Substitutions in a nanobody against L-threonylcarbamoyladenylate synthase

The target is L-threonylcarbamoyladenylate synthase from a Gemmatimonadota bacterium: MRISRSRRCYSTCTGPFEGSKVCKPAVADISVLDLRAGVKHGGELDQVVRHVRIGGLVAHPTETVYGIGGLATAAGIAALRRLKKRPEERPFLVLLPSVDAVPDLVWTEDACELASVFWPGALTLVLADPSGSFPPGVRSATGGVAVRVTSHPVTRMLVERLGVPLTSTSANTPDAPSATTGEEALSVVTSAGFGEEVWVLDAGRLSPSAPSTVVDCTGAFPVVLRAGATPVHRLRCVLPGIHGDR

The starting nanobody, numbered sequentially along its chain: EVQLVESGGGLVQPGGSLRLSCAASGFTFSSYFMSWVRQAPGKGLEWIGRIGRRGYAWYNPSLKSLVTISRDNSKNTLYLQMNSLRAEDTATYYCARSSPGGPFRLRQPLKGLDYWGQGTTVTVSS

A model of the two together, with the target as the first chain:
């Protein structure tokens, strides 16, 4: 398994707070793990797991697009926000190792039925977090947390070995298409121009796909928020009363 | 009348395995989420796990390596497989039915269990 490092220095400017007007260089330290042949032994991911556990970021494949994520902590979320550089911030979803990794989220019977049929897979469920177990940036203003168990073998193994939820957002620059190759994911991380350490898990070219379907399960009945890779008609076979998007 | 009847309890040596059954009648079994719960002597109720209509199960994290829950909807039967049993697994084991439509959270796993069996006793002893 080959590991390569790519370093790029960037300048950042701070305002006049504390009297400083000097732009400081920012250094991105990027490591690439070549997983195009797959993961043969779980040990290849041990360095990545350690990196994430100390607060680092990872660009990772999914069954839809490449994503970027880290720990679901205030610091991890702040690092991910700096990388994305978006003026508008939506909550990040979390990838789960298993359903028991989110003991404080509320499972409706409908959410359980959808998970039982479609996970692992390209379905995201929004569940209520009444206890506030996730920080802002994952927990939405209305109290929901978007969760998914990915079917991509590299990232599923990563999250299982990590043992805790992994934040995830699409690997793209603002208004650009999401990365579908490891090289594109590396380009996104490199162009972000910030001082975070990032690992890129290069699983090659992903098959063309829509993003995941999103279903809101926080209310009295489930509502499709985004029709994506899991077709809505399949959701209706499981839940005939599901609302929204046809 | 709803009835839940557990069976398969008894004496087992440490390290042994045991499979409990729960026979359900008086309701459409395949339409309900079901749970296993246990109570060790002198202790409170401990939720073991919950299983959905299609067989997807949620477990008490402290027990998940010990147990497997399954169901056979054609036989109206719920099962609990227990492995590598220890003395602290000595308890009365109950099956219970979830009331329809109730939300579920691992932090409050006993909420919404509306009918319970009489229990079957498992003793783990040399």
């Amino acid at each position: 398994m080959r590991i390569s490092r790519s370093r790029r220095c960037y300048s950042t400017c701070t305002g006049p707070f504390e009297g400083s007007k000097v732009c400081k260089p920012a250094v991105a330290d990027i490591s690439v793990l070549d997983l195009r042949a797959g993961v043969k032994h779980g040990g290849e991911l041990d360095q990545v797991v350690r990196h994430v556990r100390i607060g680092g970021l990872v660009a990772h494949p999914t069954e839809t697009v490449y994503g970027i994520g880290g720990l679901a902590t205030a610091a991890g979320i702040a690092a991910l926000r700096r990388l994305k550089k978006r003026p508008e911030e939506r909550p990040f979803l979390v990838l789960l190792p298993s359903v028991d990794a989110v003991p404080d989220l509320v499972w409706t019977e409908d959410a359980c039925e959808l998970a039982s049929v479609f996970w692992p897979g390209a379905l995201t469920l929004v569940l209520a977090d009444p206890s506030g177990s996730f920080p802002p940036g994952v927990r939405s203003a209305t109290g929901g947390v978007a969760v998914r168990v990915t079917s991509h073998p590299v990232t599923r193994m990563l999250v299982e070995r990590l043992g805790v939820p992994l934040t995830s957002t699409s690997a793209n620059t603002p208004d650009a298409p999401s990365a579908t190759t490891g090289e594109e994911a590396l380009s996104v991380v490199t162009s972000a121009g910030f001082g975070e350490e990032v690992w890129v898990l290069d699983a090659g070219r992903l098959s063309p796909s829509a993003p995941s379907t999103v279903v809101d399960c926080t209310g009295a009945f489930p509502v499709v928020l985004r029709a994506g890779a899991t077709p809505v008609h399949r959701l209706r076979c499981v839940l005939p009363g599901i609302h929204g998007d046809r | 009348e709803v009835q839940l009847v557990e069976s398969g309890g008894g004496l087992v040596q440490p390290g042994g395995s045991l499979r409990l059954s729960c026979a359900a009648s008086g309701f459409t079994f395949s339409s309900y989420f079901m749970s296993w719960v246990r109570q060790a002597p002198g202790k409170g109720l401990e939720w073991i796990g919950r299983i959905g209509r299609r067989g997807y199960a949620w477990y008490n994290p402290s027990l998940k390596s010990l147990v497997t829950i399954s169901r056979d909807n054609s036989k109206n039967t719920l099962y609990l497989q227990m492995n590598s049993l220890r003395a602290e697994d000595t308890a009365t084991y109950y099956c219970a039915r979830s009331s329809p439509g109730g939300p579920f959270r691992l932090r409050q796993p006993l909420k919404g269990l509306d009918y319970w069996g009489q229990g079957t006793t498992v003793t783990v002893s040399s």

All structures and effects on binding described here come from computational prediction, and none has been measured in a laboratory.

What happens if we make R53N, in the binder's CDR2? Predicted binding is much weaker. In the starting design, R53 forms salt bridges with E109 and E113 on a target helix and also lies against E113. With asparagine there, the model cannot place the binder with confidence, so we have no new contacts to read. A short, neutral amide is presumably a poor replacement for a long, positive side chain facing an acidic surface. The starting design remains our baseline.

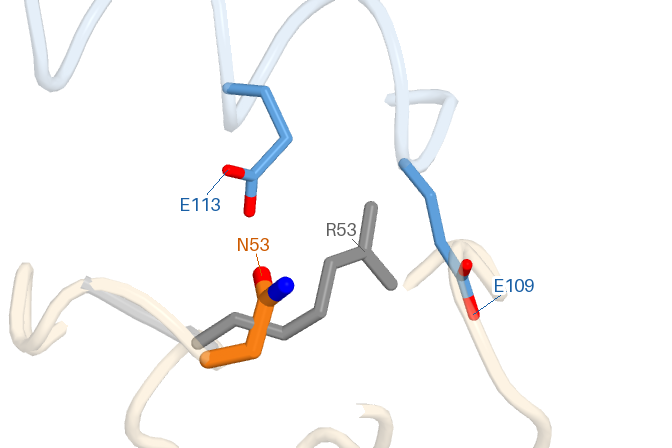
R53N is shown near target E109 and E113, with the mutant laid onto the earlier pose, the old side chain in gray, the new one in orange and target residues in blue. Dashes in these pictures mark polar contacts in a single prediction; a bond that most other predictions lack is treated as absent in the text.

How does the binder respond to Y56G, which removes an aromatic side chain from the same loop? It comes out far ahead in the prediction. The tyrosine rests against target V99 and S116, whereas glycine only grazes S116, and the salt bridge from binder R54 to target E113 disappears too. Lost contacts do not by themselves explain a gain. One reading is that the ring crowds this spot, and that glycine, small and flexible, lets the loop settle more comfortably. Y56G joins the baseline.

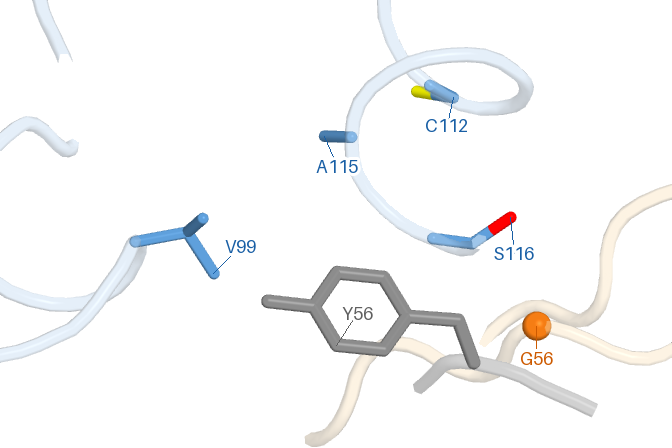
Y56G is shown with target V99, C112, A115 and S116.

With glycine now at position 56, what does R53N do? Again the modelled interaction gets much weaker. In this baseline, R53 pairs with target D110 as well as E109 and E113, and it also lies against E113 and makes a backbone hydrogen bond to it. The asparagine mutant once more has no reliable pose. Seeing the same result in both backgrounds suggests that the need for this arginine does not depend on the tyrosine or glycine at 56. We keep R53.

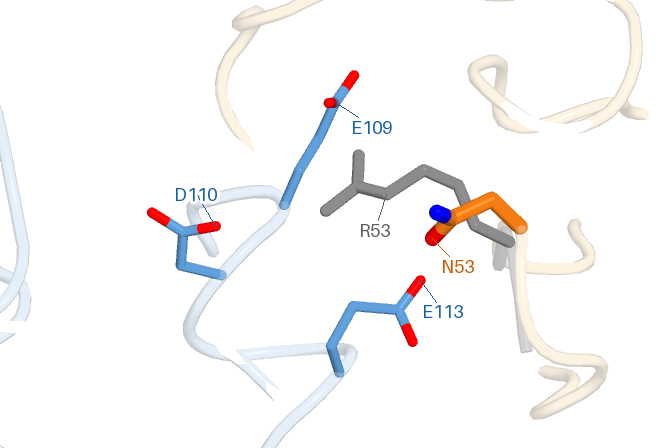
R53N is laid onto the earlier design's pose, beside target E109, D110 and E113.

Over in CDR3, what comes of exchanging a ring for a flexible hydrophobic chain with F104M? The mutant is far inferior by the score. Binder F104 meets target W107 through both a hydrogen bond between their backbones and side-chain packing. Methionine preserves the hydrogen bond but loses the packing, and closer contact between binder P103 and target V106 does not make up for it. A flat aromatic face probably suits the tryptophan in a way that hydrophobicity alone cannot, and F104 stays.

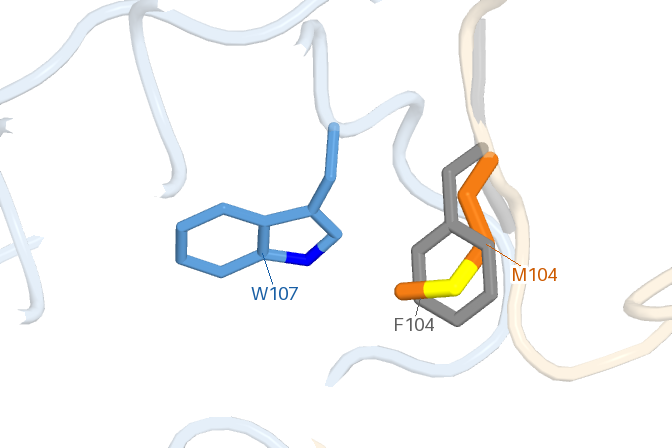
F104M is shown next to target W107.

Suppose we return to binder position 56 and try G56R: where does that leave us? Far behind the baseline in the prediction. Glycine makes only glancing contact with target S116, and with arginine the model finds no convincing placement for the binder. Tyrosine and arginine differ greatly in chemistry, yet both are large and both fare much worse than glycine. We can infer that the position is short of room or favors glycine's backbone freedom, and G56 is retained.

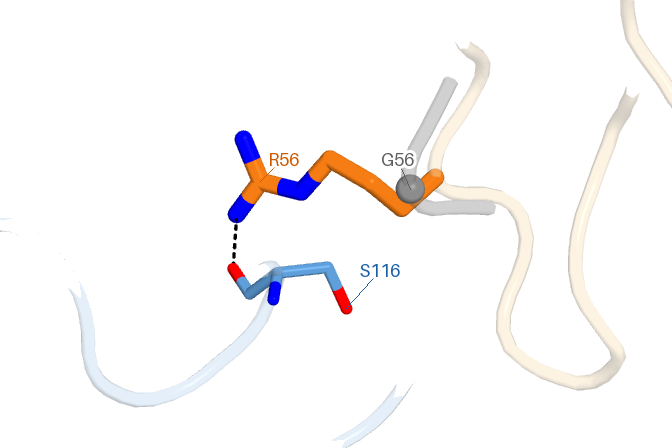
G56R is shown with target S116.

What about a small hydroxyl side chain at binder position 53, as in R53S? Predicted binding is far weaker. This time there is a pose to inspect: serine hydrogen bonds to target E113 and keeps the backbone hydrogen bond to it, but the salt bridges from this position to E109, D110 and E113 are gone. Binder R54 picks up a salt bridge with target E113, and binder K64 settles against target D100, without rescuing the mutant. Together with the asparagine results, this points to a need for charge and reach, so arginine stays.

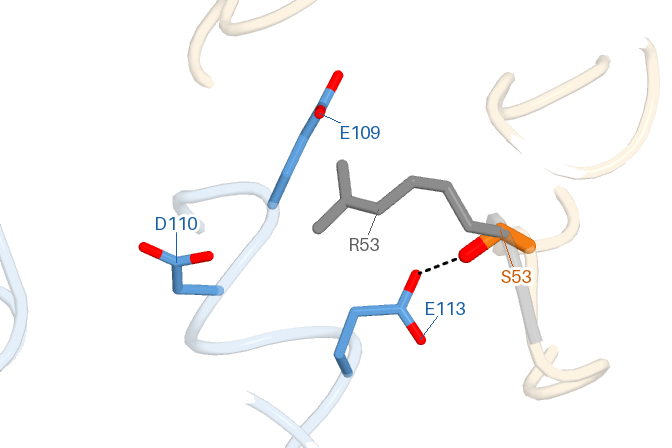
R53S is shown with target E109, D110 and E113.

How does an aromatic ring do in place of a CDR3 arginine, with R105F? The modelled interaction becomes much weaker. Binder R105 lies along the target loop at D104, L105 and V106, whereas phenylalanine sits against target W107. Elsewhere, binder P61 loses its contact with target D100, and binder R107 loses its backbone hydrogen bond with target P103. The substitution seems to disturb how the binder sits on this loop, and it is not kept. Notice that an arginine can serve through packing, even where it forms no salt bridge.

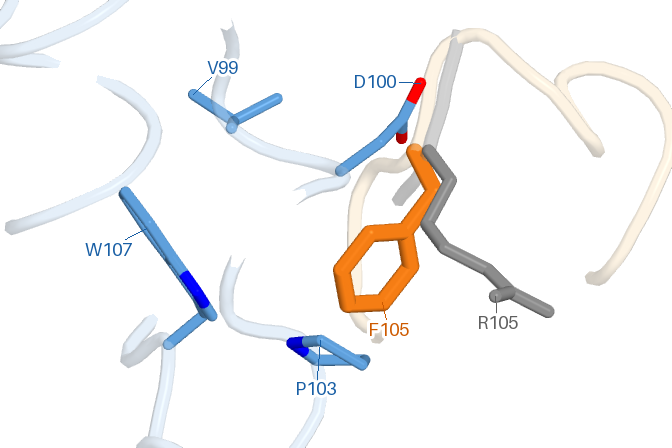
R105F is shown with target V99, D100, P103 and W107, the old binder laid onto the new pose.

What should we expect from S98G, near the start of the binder's CDR3? This mutant comes out far behind in the prediction. Neither the serine nor the glycine touches the target consistently, so the contacts offer no explanation. Perhaps serine helps hold the long loop in shape and glycine leaves it too mobile, but that is conjecture. The baseline keeps its serine.

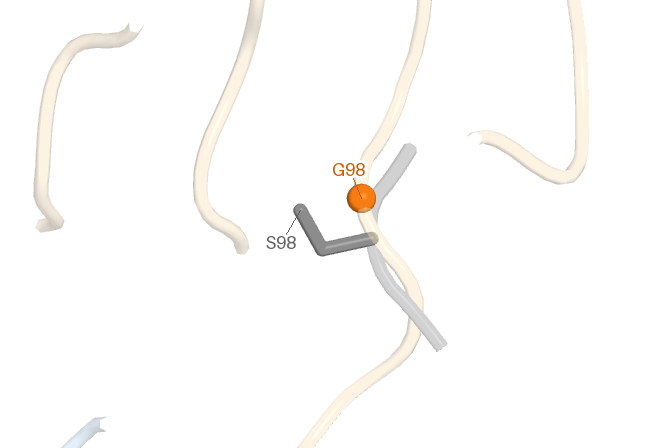
The binder's S98G is shown, with no target residue near enough to be drawn.

And if a CDR3 proline becomes an acidic residue, through P103E? Predicted binding is stronger. The binder's proline only brushes target V106 and W107, while glutamate rests properly against V106. No salt bridge appears, so the gain may come from the carbon portion of the side chain meeting the valine, or from releasing proline's constraint on the backbone. P103E is carried forward alongside Y56G.

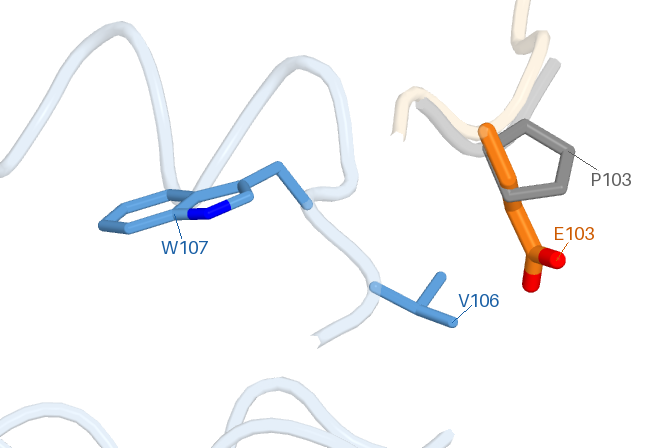
The binder's P103E is shown with target V106 and W107.

Back in CDR2, what is the effect of R54Y? The prediction is essentially unchanged. Binder R54 hydrogen bonds to the backbone of target C237 and leans on V238, while tyrosine leaves these for contact with target E113. The exchange appears to be roughly even, which suggests that position 54 is less dependent on arginine than its neighbor at 53. With no advantage to the mutant, the baseline stands.

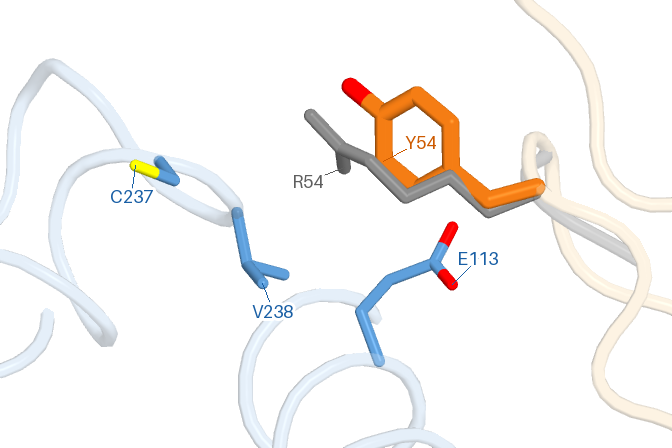
R54Y is shown with target E113, C237 and V238.

How does W58V fare, putting a small branched side chain where CDR2 has a tryptophan? By the score it is greatly inferior. The binder's tryptophan spans a hydrophobic patch made of target V99, W107 and C112, and the valine mutant yields no trustworthy pose. Valine is hydrophobic too, but it is probably too short to cover that surface. We stay with W58.

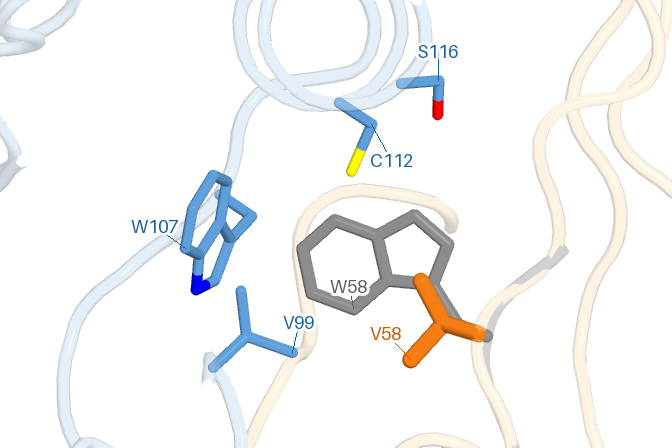
W58V is laid onto the earlier design's pose, with target V99, W107, C112 and S116.

What, then, of W58F at the same position? It comes out about level with the baseline in the prediction. Phenylalanine reaches the same target residues, V99, W107 and C112, although binder R54 loses its hydrogen bond to the backbone of target C237. Set beside valine, this suggests that the patch needs a broad aromatic surface and that either ring system can supply it. Tryptophan remains in the baseline.

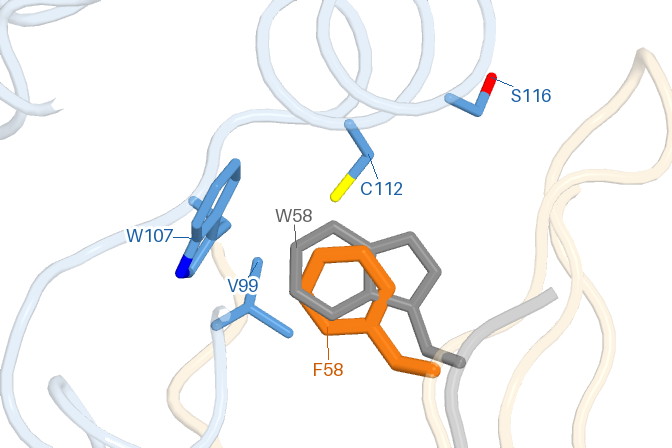
W58F is shown with target V99, W107, C112 and S116.

What happens when G102R adds a long, charged side chain to CDR3? The modelled interaction is about as strong as before. Glycine and arginine alike only skim target W107 and E109. The added side chain presumably finds room without finding a partner, in contrast to the same exchange at binder position 56. The substitution is not adopted.

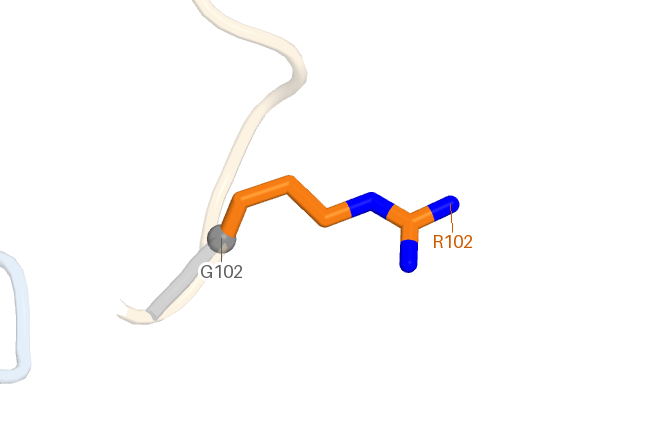
G102R is shown, with no target residue close enough to be drawn.

Further along CDR3, where does R107N land? Predicted binding hardly moves. Binder R107 shares a backbone hydrogen bond with target P103, lies against P103 and D104, and forms a salt bridge with D104. Asparagine retains the backbone bond and the contact with target P103, and it offers target D104 a hydrogen bond in place of the salt bridge. A neutral polar partner seems sufficient here, though the baseline keeps its arginine.

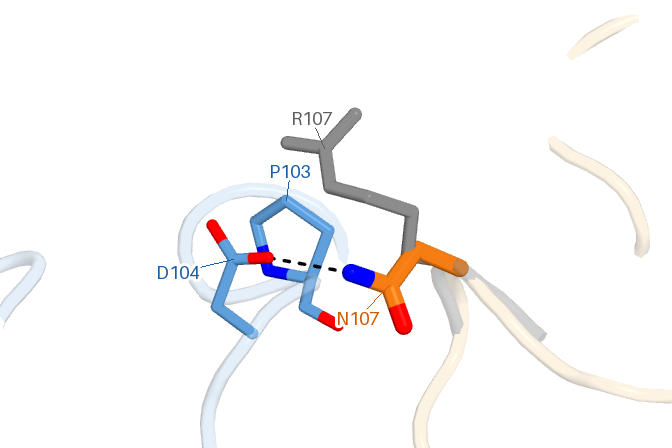
R107N is shown with target P103 and D104.

How does histidine compare with arginine at binder position 105, in R105H? The mutant comes out behind in the prediction. Histidine still touches target D104 and V106 and adds a hydrogen bond to the D104 backbone, but it loses arginine's contact with target L105. Meanwhile, the salt bridge with target E113 passes from binder R53 to R54. Both rings tried at 105 give up target L105 and alter contacts elsewhere, so a long, flexible chain may follow this loop better. R105 stays.

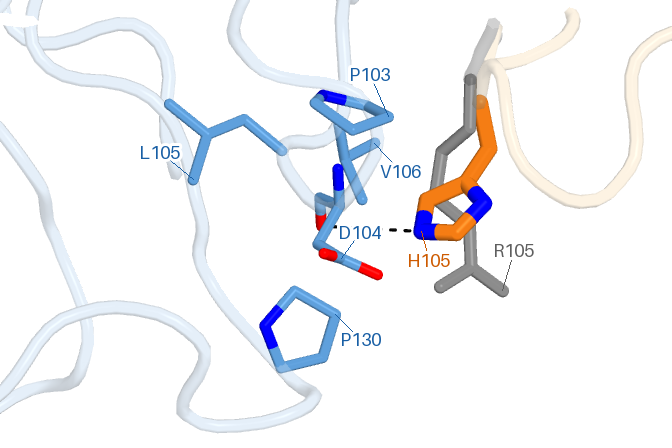
R105H is shown with target P103, D104, L105, V106 and P130.

What does a larger hydrophobic side chain do next door, with the binder's L106F? The modelled interaction gets stronger. Leucine sits against target D100 and P103 and shares a backbone hydrogen bond with the latter. Phenylalanine keeps all of this and extends to target V99. Binder W58 also gains a hydrogen bond to target S116, while binder R107 loses its packing against target D104. Fuller coverage of the hydrophobic surface around V99 is a plausible reason for the gain, and L106F enters the baseline.

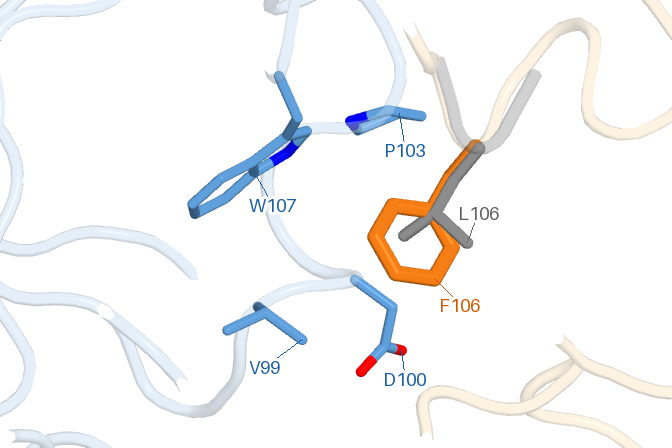
L106F is shown with target V99, D100, P103 and W107.

The best design of the series combines Y56G, P103E and L106F. It comes out far ahead of the start in the prediction, with a confidently modelled interface, and this is its sequence: EVQLVESGGGLVQPGGSLRLSCAASGFTFSSYFMSWVRQAPGKGLEWIGRIGRRGGAWYNPSLKSLVTISRDNSKNTLYLQMNSLRAEDTATYYCARSSPGGEFRFRQPLKGLDYWGQGTTVTVSS

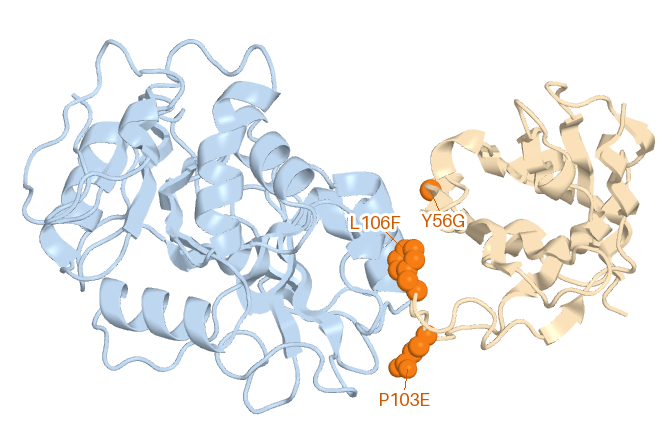
The whole final complex is shown with the target in pale blue, the binder in pale orange and the side chains that differ from the start as orange spheres.

So what does this target want from a binder? At the acidic helix bearing target E109, D110 and E113, the predictions favor arginine at binder position 53. Over the hydrophobic patch of target V99, W107 and C112, they favor tryptophan or phenylalanine at binder position 58, with glycine nearby at 56. Along the target loop from P103 to W107, they favor a CDR3 that pairs backbone to backbone and packs closely: binder E103 against target V106, binder F104 against target W107, binder R105 along target D104 to V106, and binder F106 reaching to target V99. Binder F33, P61, K64 and G101 also touch the target, but no mutant tests them.

Binder positions 54, 102 and 107 each tolerate the alternative tried. What the predictions disfavor in the binder is a short, neutral residue at 53, bulk at 56, a small side chain such as valine at 58, methionine in place of the ring at 104, phenylalanine or histidine at 105, and glycine at 98, even though that position makes no steady contact with the target.